# A nanobody against the molybdopterin synthase sulfur carrier

The nanobody covered a surface with two kinds of chemistry: a hydrophobic patch on the target's strands, and neighbouring loops rich in acidic residues. The target was the sulfur carrier subunit of molybdopterin synthase from Actinomycetota. All structures and outcomes were computed, with a score for the predicted interface, rather than an experiment, deciding each comparison.

Target sequence: MRVAAAALWVDMAVDGIGLLTGRPAGFDREVSPYTGPMAVLRLFASVRVAAGTGKLNIPGNTVGDVLTAASHKFGDEYAGVAANCRVWLNGESADPADAVTDDDEVALLPPVSGG

Starting nanobody: QVQLQESGGGLVQAGGSLRLSCAASGRNFSRLSLGWYRQAPGKEREFVATIRRHGTTEYADSVKGRFTISRDNAKNTVYLQMNSLKPEDTAVYYCAAYRFVWSDGGGGQIPRKDYWGQGTQVTVSS

Folding the sequences together gives this model.
Amino acid sequence: MRVAAAALWVDMAVDGIGLLTGRPAGFDREVSPYTGPMAVLRLFASVRVAAGTGKLNIPGNTVGDVLTAASHKFGDEYAGVAANCRVWLNGESADPADAVTDDDEVALLPPVSGG
Amino acid sequence: QVQLQESGGGLVQAGGSLRLSCAASGRNFSRLSLGWYRQAPGKEREFVATIRRHGTTEYADSVKGRFTISRDNAKNTVYLQMNSLKPEDTAVYYCAAYRFVWSDGGGGQIPRKDYWGQGTQVTVSS
């Protein structure tokens, strides 16, 4: 079940996944618990190291929202690594506008440069 | 959270056609991959066809060219059009809904089959 992708992974850089301004208004509310969707964010290799974790639930209505929330959570070093990652939604290439709901998997895989 | 119900099975002569339907209830149908599997008596359940959320399809070699999978997200339904049926196609056909996820090491993608239907019998007489 393993390994060929890790050893021979040649992936296109995910260019243009920018941080979106204009976050959903409910994202920053402190008065009520967040009740919107929570995706499962999976982080691998160097981006996992930069975040200090490989898996977490994170809020967002779109892939872009999830990526922005993760960058806010983990900071600029993480964000720099994440900008070079290919982004996947449920095992398929993702665009920032792709909608996300509970238990969807958003995965960041950095380019492979020799293992 | 998603419930699946197959229909459209029955008895058909070899060379004939059937259309199976799988109606889904619950949220998130449009974000799931859908598939058909079948189990003949005394055999393991086997893959037949799948359709991803963006519409990409794949088929088992044994049915390629004869079966067509399609989906209608407005009706929360996936279909399997089965043409040129053979006695070897006799089986219980199961609808499944799932996501692809990355393996823990990131080396490949695996299906996580979240939901299964009850199955519908297809019998092809010679």
């Amino acid at each position: 079940m393993r390994v060929a992708a890790a050893a021979l992974w040649v992936d296109m850089a995910v260019d243009g996944i920018g941080l979106l301004t204009g976050r959903p208004a409910g994202f920053d509310r402190e008065v009520s618990p967040y009740t919107g969707p929570m995706a499962v964010l999976r982080l691998f290799a160097s981006v996992r190291v930069a975040a200090g974790t490989g898996k977490l639930n994170i809020p967002g209505n779109t892939v872009g929202d999830v990526l922005t929330a993760a960058s806010h959570k983990f900071g600029d070093e993480y964000a720099g690594v994440a900008a070079n990652c290919r982004v996947w939604l449920n095992g398929e290439s993702a665009d920032p506008a792709d909608a996300v709901t509970d238990d969807d998997e958003v995965a960041l895989l950095p380019p492979v440069s020799g293992g | 959270q998603v419930q699946l119900q197959e229909s459209g099975g029955g008895l058909v002569q070899a060379g004939g056609s059937l259309r199976l339907s799988c109606a889904a209830s619950g949220r998130n149908f449009s974000r799931l991959s859908l598939g058909w599997y079948r189990q003949a008596p005394g055999k393991e359940r086997e893959f037949v066809a799948t359709i991803r959320r963006h519409g990409t399809t794949e088929y088992a070699d044994s049915v390629k060219g004869r079966f067509t999978i399609s989906r209608d997200n407005a009706k929360n339904t996936v279909y399997l059009q089965m043409n040129s049926l053979k006695p070897e196609d006799t089986a219980v056909y199961y609808c499944a809904a799932y996501r692809f996820v990355w393996s823990d090491g990131g080396g490949g993608q695996i299906p996580r089959k979240d939901y299964w239907g009850q199955g519908t019998q297809v019998t092809v007489s010679s």

Numbering runs sequentially along each chain, not by an antibody scheme. Residues belong to the nanobody, whose binding loops are CDR1 to CDR3, unless marked as the target's. Each design was made from the current lead, initially the starting nanobody, and compared with it.

## CDR3 and CDR2 across the strands and acidic loops

Gly106Ala scored below the current lead. The glycine had only grazed target Phe44 and Leu109, and the variant could not be placed reliably. Such light contact explains little, but glycine allows unusual backbone angles that CDR3 may have needed.

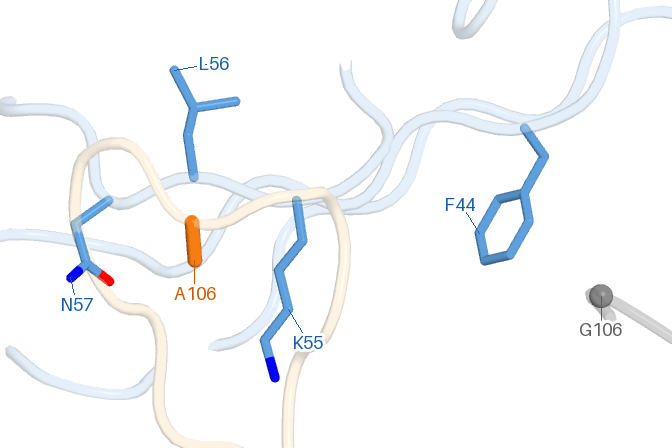
Gly106Ala overlaid on the earlier pose near target Phe44 and Leu56, with the old residue gray, the new orange and the target blue. Here and below, any dashes link polar atoms that lie close in one sampled model; some don't hold up in repeat predictions, and the text doesn't count them.

With Arg52Ala + Arg99Thr + Ile110Trp, predicted binding was far weaker. Arg52 in CDR2 had formed a salt bridge with target Glu92, and Arg99 in CDR3 another with target Asp104, while Ile110 had no consistent partner. No dependable pose remained. Losing positive charges against acidic loops was a plausible cause, though no change was isolated.

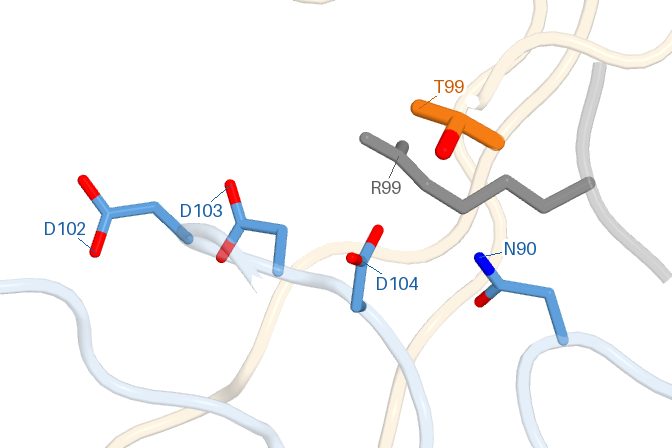
Arg99Thr overlaid on the earlier pose, beside target Asn90, Asp103 and Asp104.

Arg27Leu + Trp102Lys + Ser103Asp gave a much poorer predicted binder. Trp102 had rested against target Phe44, Trp88, Ala107 and Leu109, and its backbone, like that of Ser103, had hydrogen-bonded to target Arg42. Arg27 had made no lasting contact. The new pose was uncertain, but charged lysine probably suited the hydrophobic patch poorly.

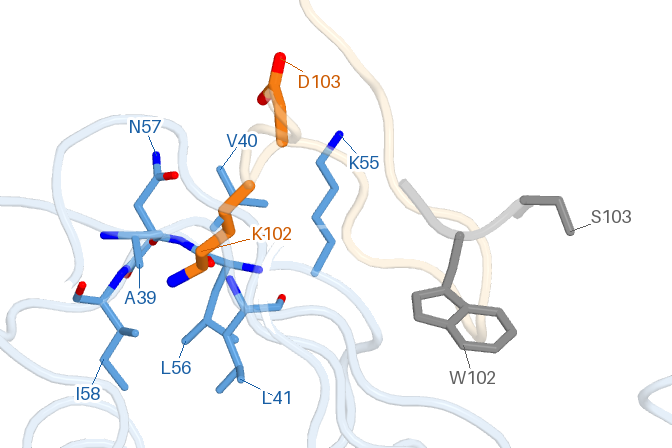
Trp102Lys + Ser103Asp overlaid on the earlier pose, near target Val40, Leu41 and Leu56.

The modelled interaction got much weaker with Phe100Met + Arg112Gly. Phe100 had shared a backbone hydrogen bond with target Gly91, and Arg112 had just brushed target Asp103. The variant had no convincing placement, which these modest contacts did not explain.

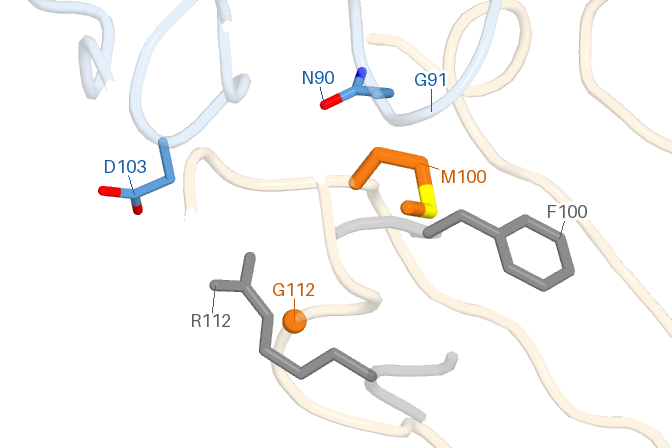
Phe100Met + Arg112Gly overlaid on the earlier pose, with target Asn90, Gly91 and Asp103.

Phe100Met + Ile110Phe scored about level with the current lead and was not kept. Met100 lightly touched target Asn90, Gly91 and Glu105 without the backbone bond, Phe110 found no regular partner, and Arg99 gained packing against target Asp103. Methionine thus seemed tolerable, casting suspicion on Arg112Gly in the previous design.

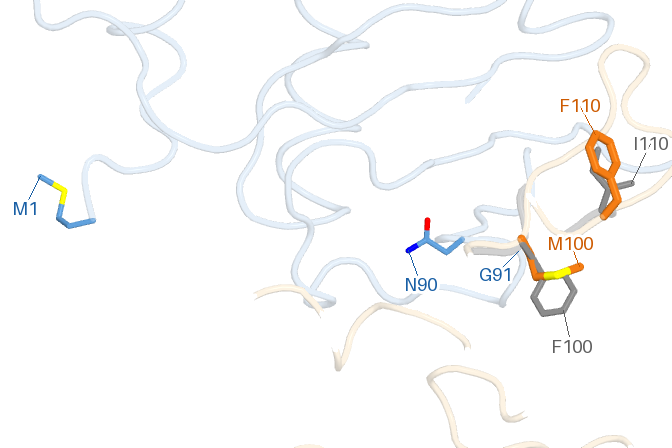
Phe100Met + Ile110Phe with target Met1, Asn90 and Gly91.

Arg31Thr + Trp102Pro + Gln109Leu was far inferior by the score. Arg31 in CDR1 had paired with target Asp104, and Gln109 had hydrogen-bonded to the backbone of target Gly91. The new contacts could not be trusted. Proline lacks both tryptophan's aromatic ring and a backbone NH, so it may have disrupted packing and hydrogen bonding along the strands.

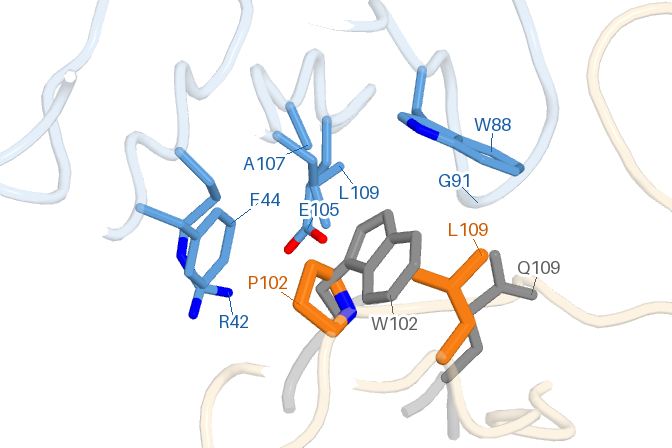
Trp102Pro + Gln109Leu with target Arg42, Phe44, Trp88 and Gly91.

Arg53Val + Trp102Ile scored far below the current lead, with no reliable pose. Arg53 had bonded to the backbone of target Leu89 and formed a salt bridge with target Glu92, which valine's side chain cannot do. Isoleucine is hydrophobic but lacks tryptophan's broad face. Either loss could have mattered.

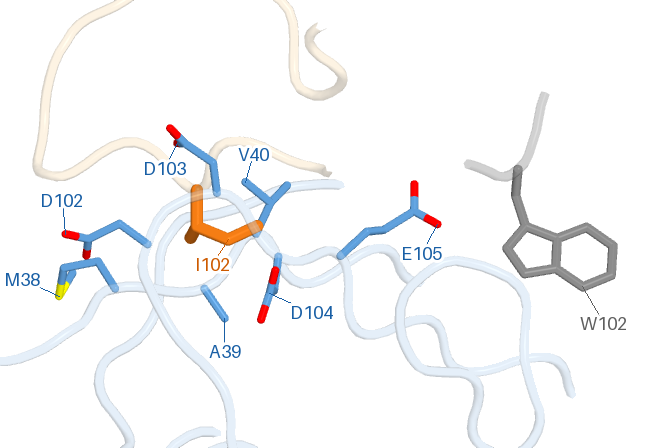
Trp102Ile overlaid on the earlier pose, near target Val40 and Glu105.

## CDR1 beside target Asp104

Arg31Thr alone made predicted binding much stronger, and this design became the current lead. Arginine had lain against target Ala99 and Thr101 and formed a salt bridge with target Asp104. Threonine instead packed against and hydrogen-bonded to that aspartate, while its backbone bonded to target Asn90. The shorter side chain probably let CDR1 sit closer, a benefit masked earlier by Trp102Pro + Gln109Leu.

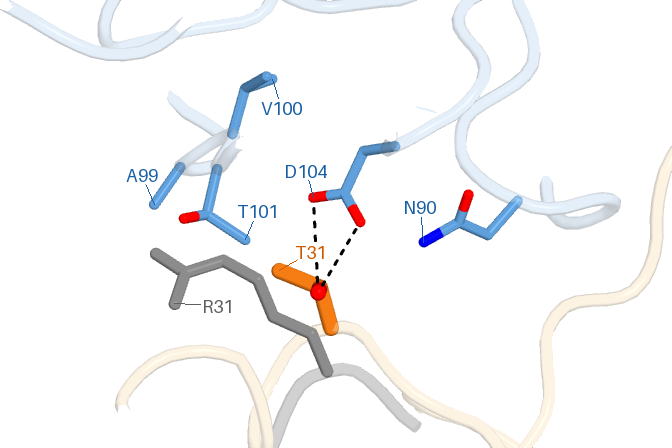
Arg31Thr with target Asn90, Thr101 and Asp104.

## The base and centre of CDR3

Arg112Lys + Lys113Gly + Asp114Ala was a far poorer predicted binder than the new lead. Of the original residues, only Arg112 had steadily reached the target, skimming its Asp103. Contacts therefore did not explain why the pose became uncertain; the base of CDR3 may have helped shape the loop.

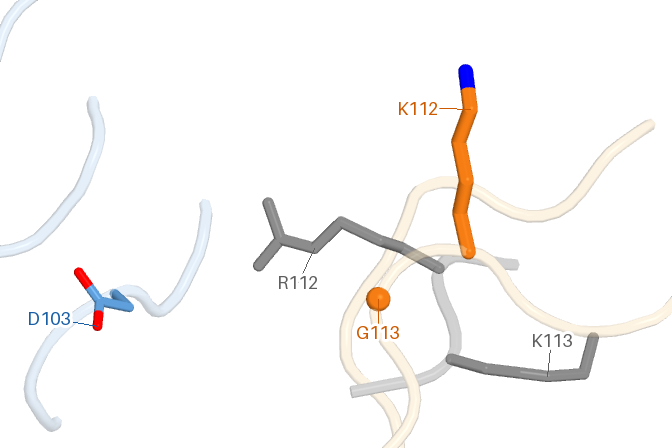
Arg112Lys + Lys113Gly overlaid on the earlier pose, near target Asp103.

Phe100Tyr + Trp102Ile weakened the modelled interaction greatly and left the placement unresolved. Tyrosine could in principle have kept the backbone bond to target Gly91, whereas isoleucine could hardly cover the hydrophobic patch as tryptophan had. That made position 102 the likelier cause.

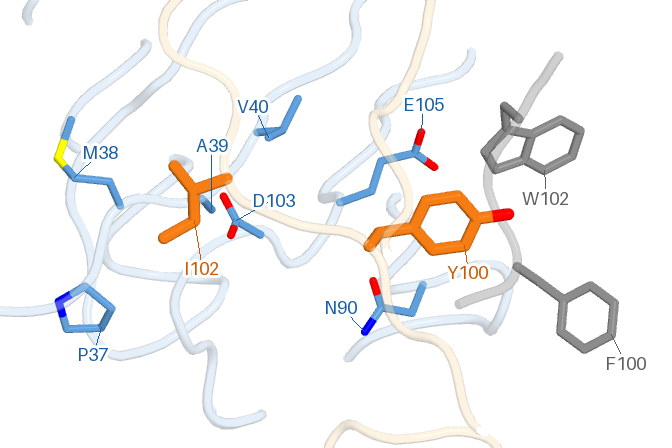
Phe100Tyr + Trp102Ile overlaid on the earlier pose, near target Val40, Asn90 and Glu105.

Phe100Tyr + Trp102Ile + Gln109Gly also scored far below the current lead. Glycine additionally removed the side chain that had bonded to target Gly91, and any added flexibility failed to restore a credible pose.

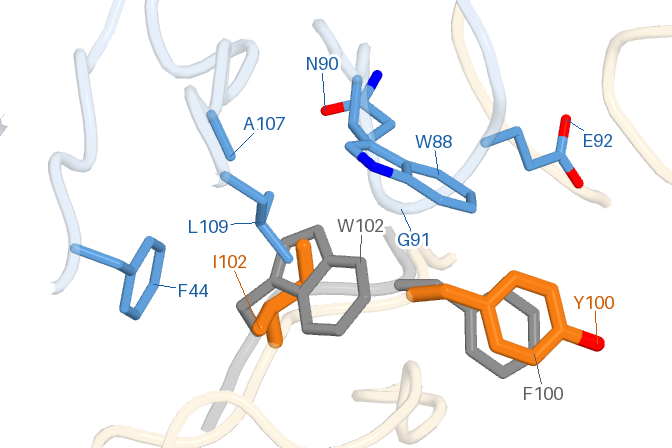
Phe100Tyr + Trp102Ile with target Phe44, Trp88, Gly91 and Leu109.

## Polar contacts at target Thr101 and Gly91

For Asn28Thr + Gln109Leu, predicted binding was weaker. In the current lead, Asn28 had hydrogen-bonded to target Thr101, and Gln109 to the backbone of target Gly91. Both replacements kept the packing but lost the bonds, and Ser103 lost its backbone bond to target Arg42. Packing alone apparently could not replace the amide groups.

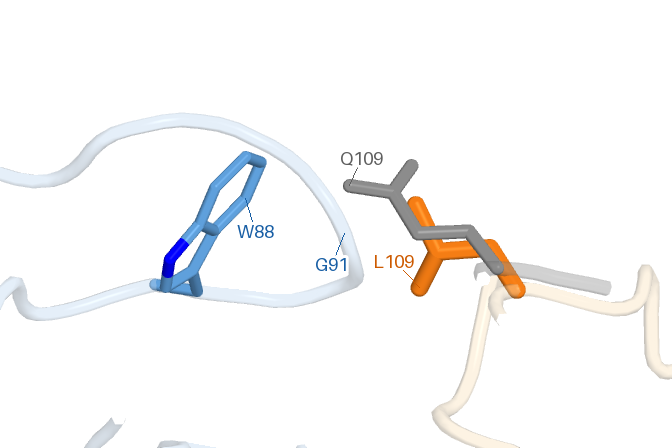
Gln109Leu with target Trp88 and Gly91.

## CDR2 around target Glu92

His54Leu + Thr56Asp + Asp114Ala was superior by the score and became the current lead. Leu54 preserved histidine's packing and backbone bond with target Glu92. Asp56 put a like charge near that glutamate, which threonine had only grazed, and position 114 still had no steady partner. These local contacts did not explain the gain. The pose shifted, however: Tyr37 bonded to the backbone of target Ala5, while Thr50 and Phe47 packed against target Ala5 and Ala6, respectively. This wider footprint may have helped.

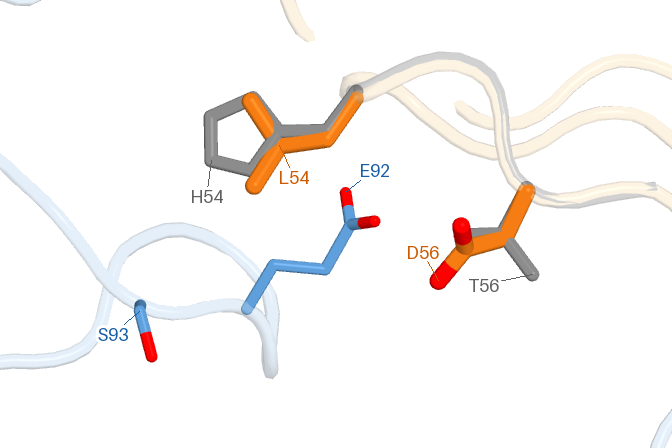
His54Leu + Thr56Asp near target Glu92 and Ser93, with the old binder overlaid on the new pose.

## CDR3 and CDR1 at the edges of the site

The modelled interaction got stronger with Gly105Asp + Lys113Gly, and both changes were carried forward. Position 105 touched target Phe44 only lightly before and after, while Gly113 gave up lysine's packing against target Asp15. The contacts offered no explanation, though loop shape or charge might have contributed.

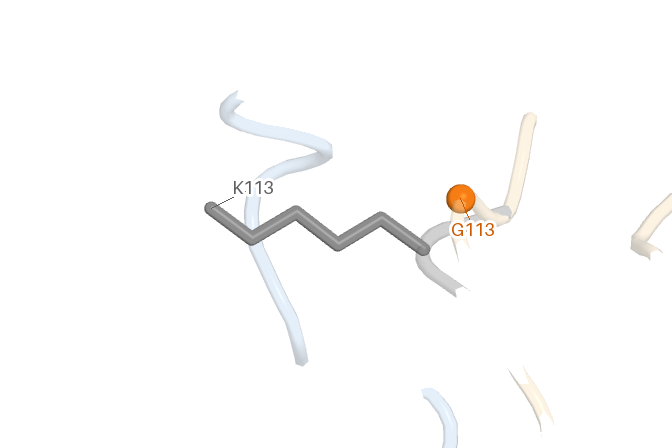
Lys113Gly with the old binder overlaid on the new pose and no target residue near enough to draw.

Thr31Arg + Val101Arg + Gly106Tyr was far inferior to the current lead by the score. Arg31 lost threonine's hydrogen bonds to target Asn90, Thr101 and Asp104. Arg101 kept valine's contact with target Glu105 and added target Asp103 and Asp104, while Tyr106 reached target Ala4 and Leu8. The pose moved, and Arg53 lost interactions including a salt bridge to target Asp98. New contacts evidently did not ensure a gain. The result fitted the earlier preference for Thr31, although the other changes could have shared responsibility.

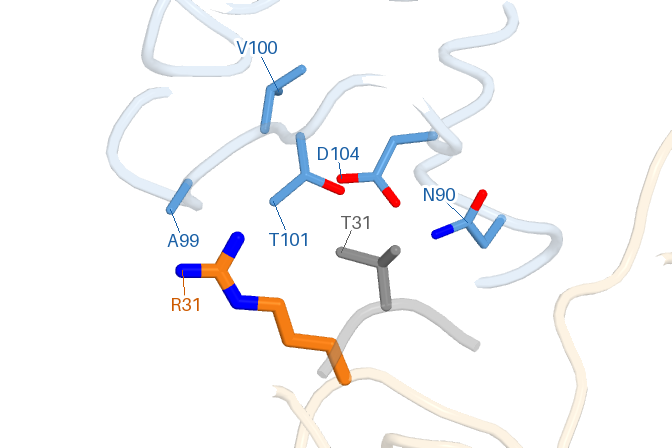
Thr31Arg with target Asn90, Thr101 and Asp104.

## The whole interface

The best design carried Arg31Thr + His54Leu + Thr56Asp + Gly105Asp + Lys113Gly + Asp114Ala. It scored far above the start, and its interface was predicted with confidence.

Final nanobody: QVQLQESGGGLVQAGGSLRLSCAASGRNFSTLSLGWYRQAPGKEREFVATIRRLGDTEYADSVKGRFTISRDNAKNTVYLQMNSLKPEDTAVYYCAAYRFVWSDDGGGQIPRGAYWGQGTQVTVSS

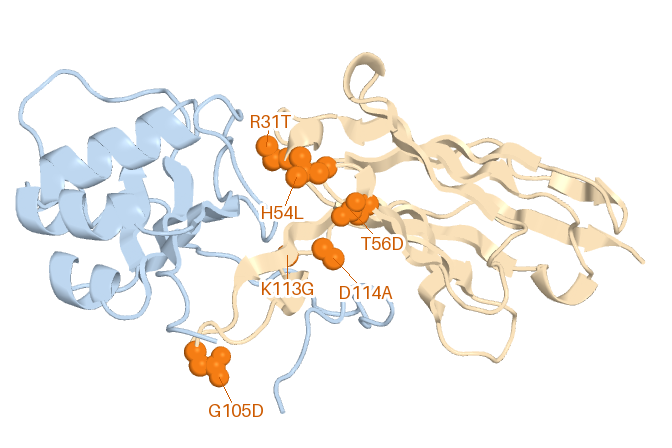
The final complex, with the target pale blue, the nanobody pale orange and side chains differing from the start as orange spheres.

On the target's hydrophobic strands, the predictions favored a broad aromatic side chain, Trp102. Every design replacing it scored far lower, although each carried other changes too. Beside it, the Ser103 backbone and the nanobody's Asp104 held target Arg42.

Against the acidic loops, the predictions favored keeping Arg52, Arg53 and Arg99 for salt bridges, and the amides Asn28 and Gln109 for hydrogen bonds. Positive charge did not suit every position: at 31, small, polar threonine was much better than arginine in predicted binding.

The predictions argued against removing those polar partners or enlarging Gly106. More tentatively, they favored keeping Arg112, since its companion changes all appeared in equal or better designs. Light contact with this target did not make a residue safe to replace.